A histidine sits at the start of a helix on the target, just after a pair of cysteines and just before a glycine. The target is a putative metal-binding domain-containing protein from Oxalobacteraceae, possibly a single domain of it, and the binder is a helical minibinder of 91 residues. All structures and outcomes here are computed, and none is a laboratory measurement.

Target sequence: MMLRKLSSALAAIFARSAAANPKIACFHCGERVRQKRVVQVVFDGVCRDVCCHGCAAILSTVEQLGQSKQYLAQKQQLD

Starting binder: HPDDFFLKIQKILIDFLQSEEFREFLKELKLKGNPKEAAREIAKAFYEYFEKIIEDDEEEEEDDEDEEILRIFFRKFYKAMWVYLEIILKQ

The histidine is target H53. The binder's first helix runs from there past target A57, T61 and Q64, while its fourth helix lies across the target's cysteine-bearing loops and reaches Y71, K75 and L78. Mutations are always in the binder. Each mutant is compared with the parent sequence, the best design up to that point.

The first mutant is Q10F/E86K/I88V. Binder Q10 rests on target H53 and A57, E86 grazes target L78, and I88 has no steady partner. The mutant is predicted to bind far worse, and it has no reliable placement on the target. A rigid ring in place of a flexible amide may be awkward beside H53, but the charge reversal and the shortened side chain cannot be excluded.

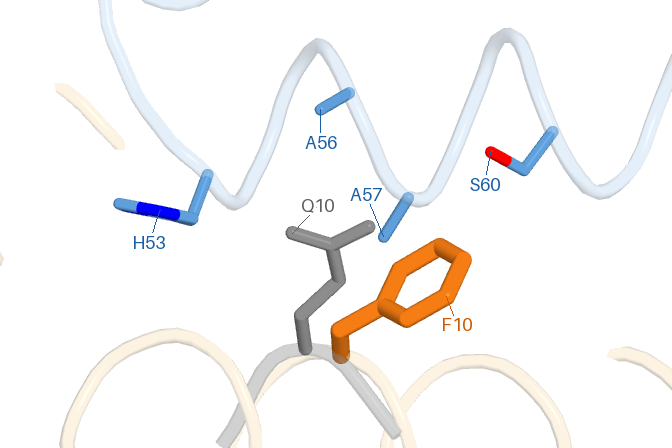
Q10F laid onto the parent's pose near target H53, A56, A57 and S60, with the old side chain gray, the new one orange and target residues blue. Only one of the repeated predictions is pictured each time, with dashes for its possible hydrogen bonds; the text counts only contacts that most of the models share.

Q10F/Q18L/K79R pairs the same phenylalanine with changes at two polar contacts: binder Q18 hydrogen-bonds to target Q64, and K79 lies against target C29 while forming a salt bridge with E31. This combination is predicted to bind worse. F10 adds target A56 to its neighbours, L18 meets target T61 and L65, and R79 hydrogen-bonds to the backbone of C29. R79 still touches E31, but the salt bridge is gone, as is the contact of binder I14 with target S60. Those losses may outweigh the gains.

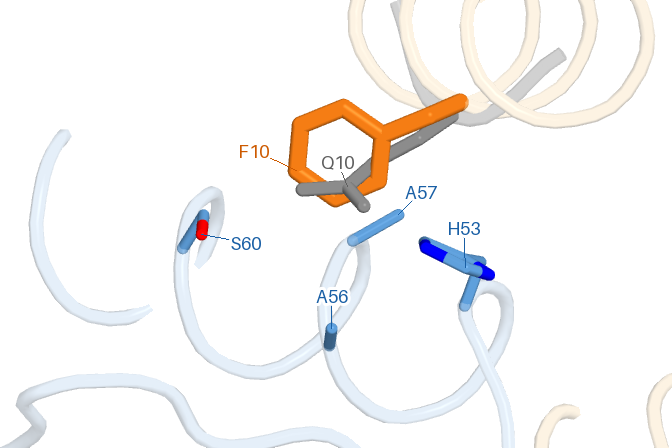
Q10F with target H53, A56, A57 and S60.

F6M/Q18L replaces the binder ring that leans on target H53, along with the glutamine bonded to target Q64. It is predicted to bind better and becomes the parent sequence. M6 keeps the H53 contact, and L18 spreads over target T61, Q64 and L65, although binder L13 slips from target A57. Leucine plausibly gains more by covering nonpolar surface than glutamine does from a hydrogen bond that water could also supply. The methionine may contribute too.

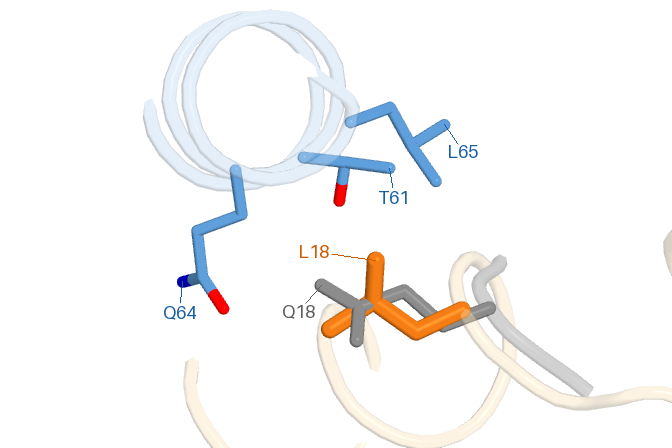
Q18L with target T61, Q64 and L65.

In L13M/Y84H, the old leucine only brushes target G54 and A57, while the tyrosine lies on target I58 and V62. The pair is predicted to bind far worse, with no dependable pose. Histidine is smaller and more polar than tyrosine and probably covers those aliphatic side chains poorly, though its effect is not separated from that of M13.

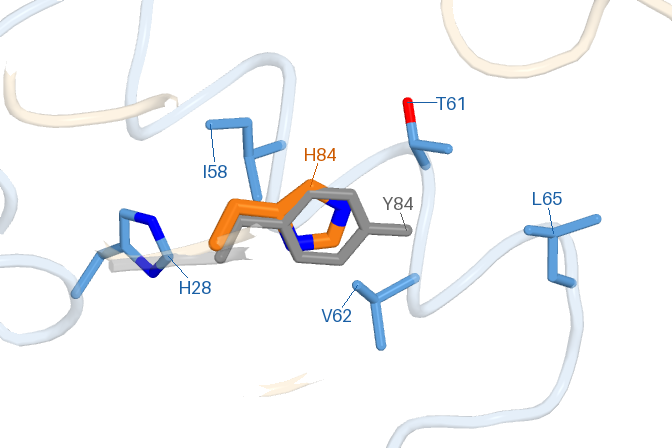
Y84H with target H28, I58, T61, V62 and L65.

Q10V/L13W changes the glutamine over target H53 and A57 and the leucine near target G54. This mutant is predicted to bind much worse. V10 reaches only H53. W13 hydrogen-bonds to the backbone of G54 and binder L17 picks up A57, but binder F73 loses H53 and G54, and I14 loses target S60. The bulky indole may displace F73, so that the new hydrogen bond comes at the expense of existing packing.

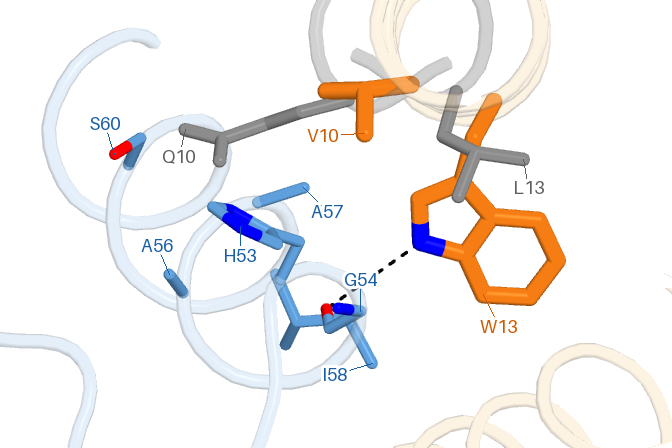
Q10V and L13W with target H53, G54, A56, A57, I58 and S60.

F73N/Y84L/I87D alters the fourth helix where F73 covers target H53 and G54, Y84 covers target I58 and V62, and I87 sits among target Y71, K75 and L78. The result is predicted to bind far worse, and its position on the target is uncertain. Removing both rings and adding a charge probably strips away too much hydrophobic contact, with the share of each mutation unknown.

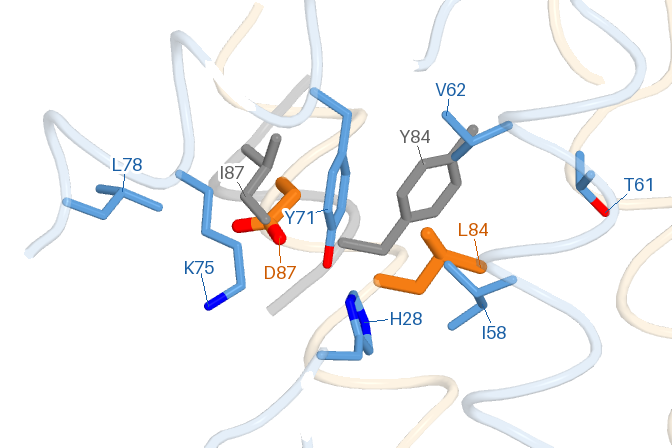
I87D and Y84L laid onto the parent's pose, with target H28, I58, T61, V62, Y71, K75 and L78.

M6E/I54K puts charges in place of the methionine on target H53 and an isoleucine in the binder's third helix that has no steady target contact. It is predicted to bind worse. E6 still touches H53 and K54 stays clear of the target, so the contacts do not explain the drop. Glutamate may be a poorer cover for the histidine, or lysine may disturb the binder's own packing.

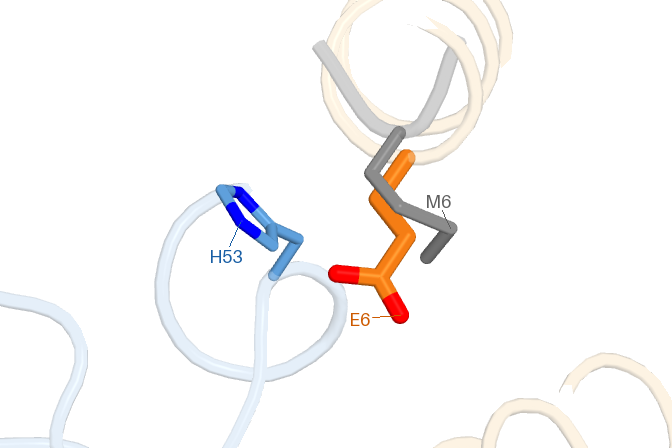
M6E with target H53.

In L17F/Q91A, binder L17 starts against target I58 and T61, and the terminal Q91 against target Q74. The mutant is predicted to bind worse than the parent sequence. F17 adds target A57, which binder L13 also regains, and A91 touches target Q70 instead. However, binder A80 loses target C55 and M81 loses I58. The larger ring may be pushing the fourth helix away, though the terminal change could also matter.

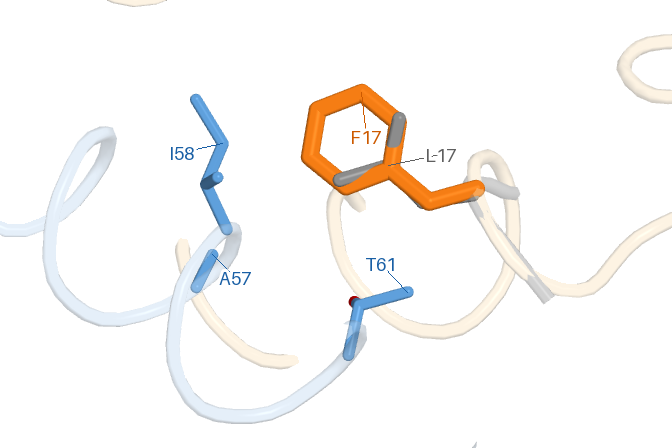
L17F with target A57, I58 and T61.

R23L/I87D changes a second-helix arginine that just reaches target L65 and the isoleucine nestled against target Y71, K75 and L78. These mutations give a design predicted to bind far worse. The binder adopts a different pose, with L23 on target C29 and D87 without a steady partner. A short, charged aspartate probably cannot replace isoleucine on this largely nonpolar patch, even with a lysine nearby.

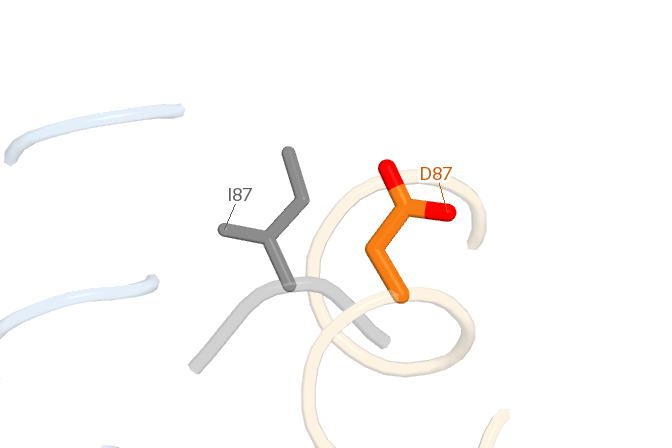
I87D with the parent binder laid onto the mutant's pose, where no target residue is close enough to draw.

L18F/F77W enlarges the leucine on target T61, Q64 and L65 and the phenylalanine on target G54. It is predicted to bind far worse, and no convincing complex emerges. Either ring could be too large. Glycine lets a partner come close to the backbone, which may leave little room for tryptophan.

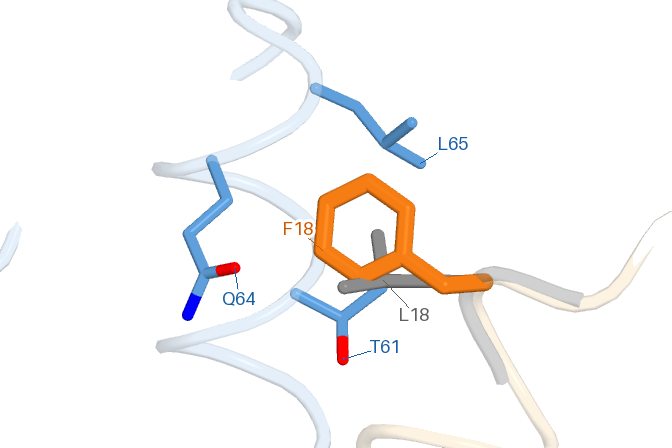
L18F with target T61, Q64 and L65.

M6H/L18T/F73N puts polar residues at two positions touching target H53, M6 and F73, and at the leucine beside target L65. This mutant is predicted to bind much worse and has no trustworthy pose. Weakening nonpolar contact at both ends of the target helix is a likely cause.

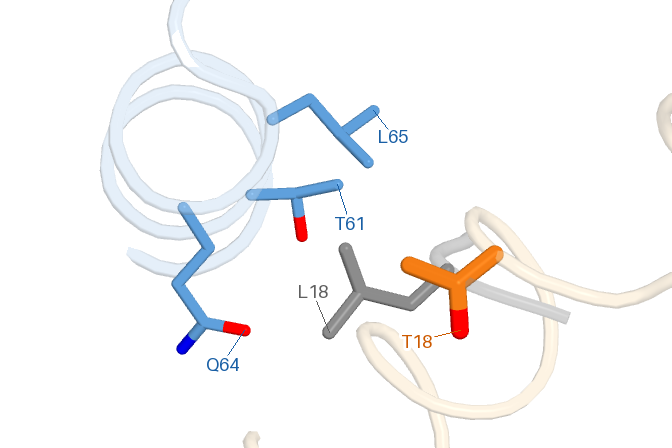
L18T with target T61, Q64 and L65.

I14N/K76L replaces an isoleucine lying on target A57 and S60 and a lysine lying on target C52. It is predicted to bind about as well as the parent sequence, which is retained. N14 hydrogen-bonds to target T61 and Q64, while L76 touches target E31, C51 and C52. Both positions may accept either kind of chemistry, or a gain at one may cancel a loss at the other.

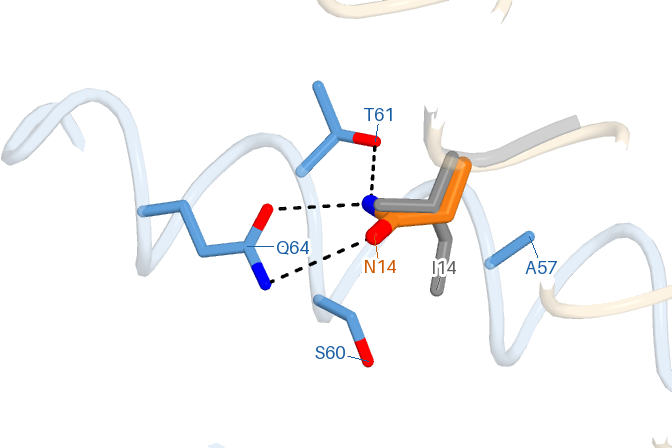
I14N with target A57, S60, T61 and Q64.

Q10F/I69L/K90S again changes the glutamine on target H53 and A57, together with I69, which has no steady target contact, and K90, which skims target Q74. The combination is predicted to bind far worse, with no settled placement. The phenylalanine is a suspect, but it takes up a defined position in the Q10F/Q18L/K79R mutant, so the accompanying changes may matter as much.

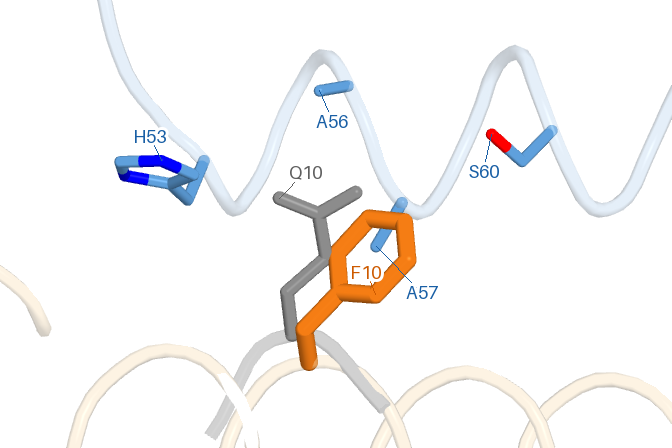
Q10F beside target H53, A56, A57 and S60.

F77N/I88V/L89F replaces the ring against target G54 and two residues with no steady hold on the target. This mutant is predicted to bind better, and all three mutations pass into the parent sequence. N77 only grazes G54, V88 and F89 remain off the interface, and binder L13 regains target A57. The smaller residue may let the first helix settle closer, or the other two may help the binder's fold. The contacts do not decide between these.

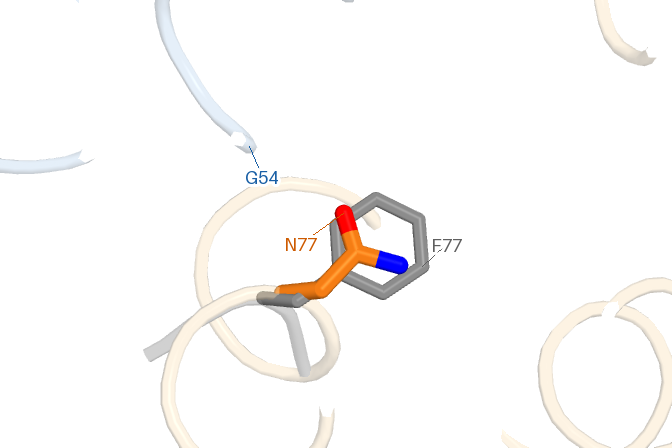
F77N with target G54.

E24K/L70A/E86K changes three residues that make no steady target contact in the current parent sequence. Predicted binding is essentially unchanged, and the mutations are not kept. K86 brushes target L78, K24 and A70 stay away, and binder M81 loses target I58. Charge reversal at these peripheral positions appears to be tolerated, which makes E86K a less likely culprit in the first mutant.

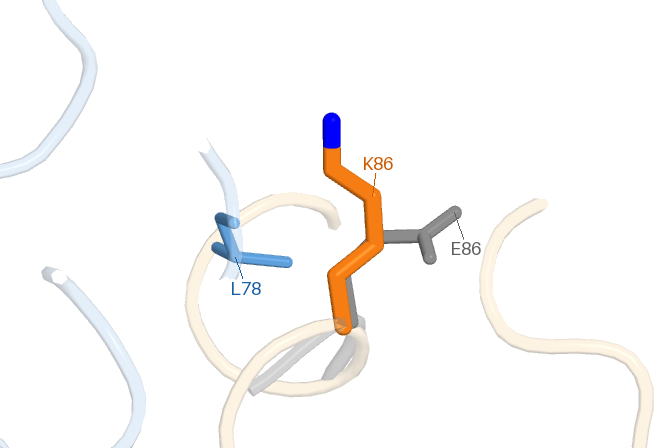
E86K with target L78.

Q10F/N77F replaces the glutamine on target H53 and A57 and restores the ring where asparagine grazes target G54. It is predicted to bind about equally well, so the parent sequence stays. F10 touches target H53, A56 and A57, and F77 lightly meets G54 and I58. Binder L17 gains A57 and Y84 gains target Y71, while I14 loses target S60 and K79 loses target C29. The gains and losses seem to balance. F10 can evidently be accommodated in this setting, and asparagine at 77 does not appear essential.

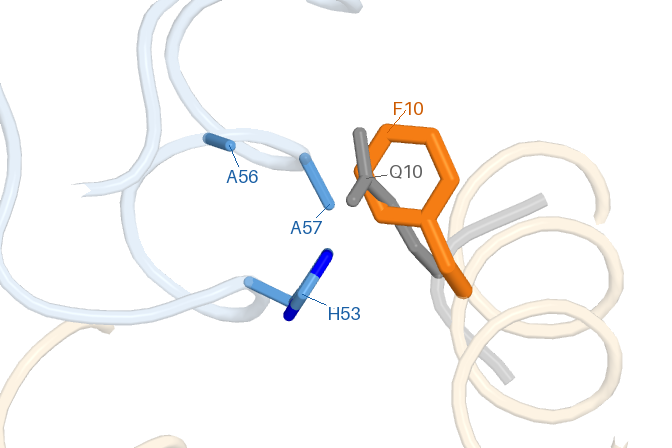
Q10F with target H53, A56 and A57.

M6Q/F73L/N77R works around the histidine: binder M6 touches target H53, F73 covers H53 and G54, and N77 lies just within reach of G54. The mutant is predicted to bind far worse, and its pose is unresolved. Leucine may not match the flat cover of a ring, and a long, charged arginine may fit badly beside the glycine. Neither is tested alone.

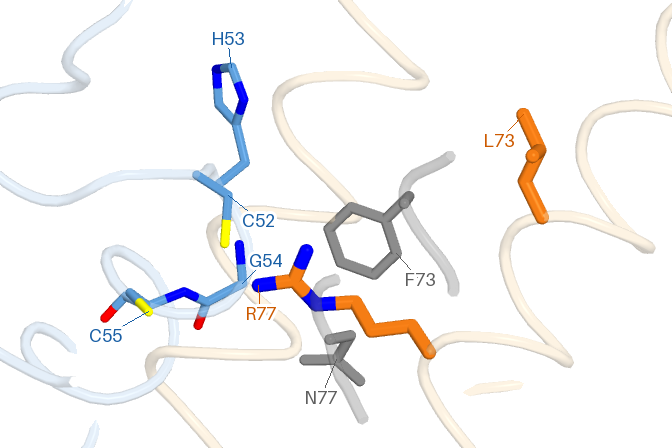
F73L and N77R laid onto the parent's pose, with target C52, H53, G54 and C55.

I14P/L17V/Y84E changes the isoleucine on target A57 and S60, the leucine on target I58 and T61, and the tyrosine on target I58 and V62. It is predicted to bind far worse, with no credible pose. Each mutation has a plausible cost: proline disrupts a helix, valine has less reach than leucine, and glutamate brings charge to a hydrophobic surface.

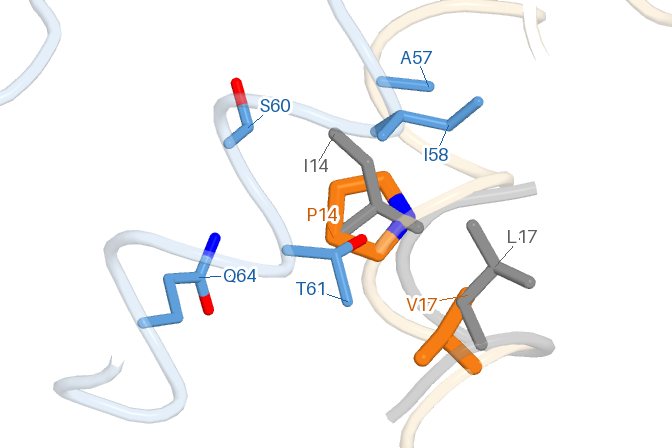
L17V and I14P laid onto the parent's pose, with target A57, I58, S60, T61 and Q64.

The best design overall is the starting binder with F6M/Q18L/F77N/I88V/L89F. It is predicted to bind far better than the start, with a confidently modelled interface.

Final binder: HPDDFMLKIQKILIDFLLSEEFREFLKELKLKGNPKEAAREIAKAFYEYFEKIIEDDEEEEEDDEDEEILRIFFRKNYKAMWVYLEIVFKQ

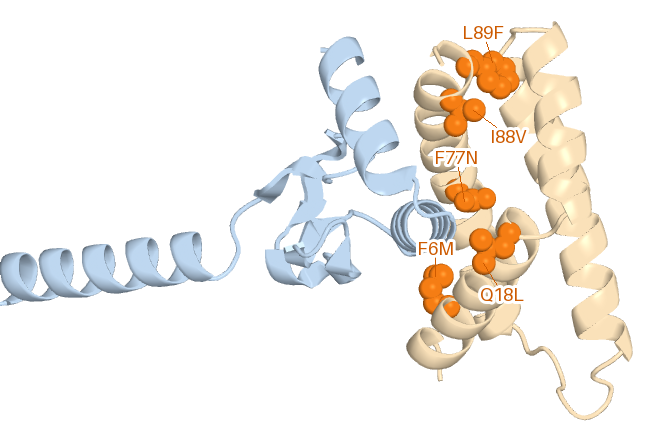
The final complex, with the target pale blue, the binder pale orange and side chains that differ from the start shown as orange spheres.

For this target, the predictions favor close, mostly nonpolar cover of the helix from H53 to L65. On the binder's first helix, that means methionine at 6 against target H53 and leucines at 17 and 18 over target I58, T61 and L65. Glutamine serves at 10, where no mutant with phenylalanine or valine improves on its parent. On the fourth helix, the favored residues are phenylalanine at 73 over target H53 and G54, tyrosine at 84 on target I58 and V62, and isoleucine at 87 among target Y71, K75 and L78. The best design also keeps the salt bridge from binder K79 to target E31 and the backbone hydrogen bond from binder A80 to target H28.

Binder positions 14 and 76 look more flexible in their chemistry, and 77 accepts asparagine or phenylalanine. The predictions argue against larger rings at 13, 17 and 18, tryptophan or arginine at 77, proline within the first helix, and smaller or more polar replacements at 73, 84 and 87. Every mutant carries several mutations, so these preferences are inferred from combinations.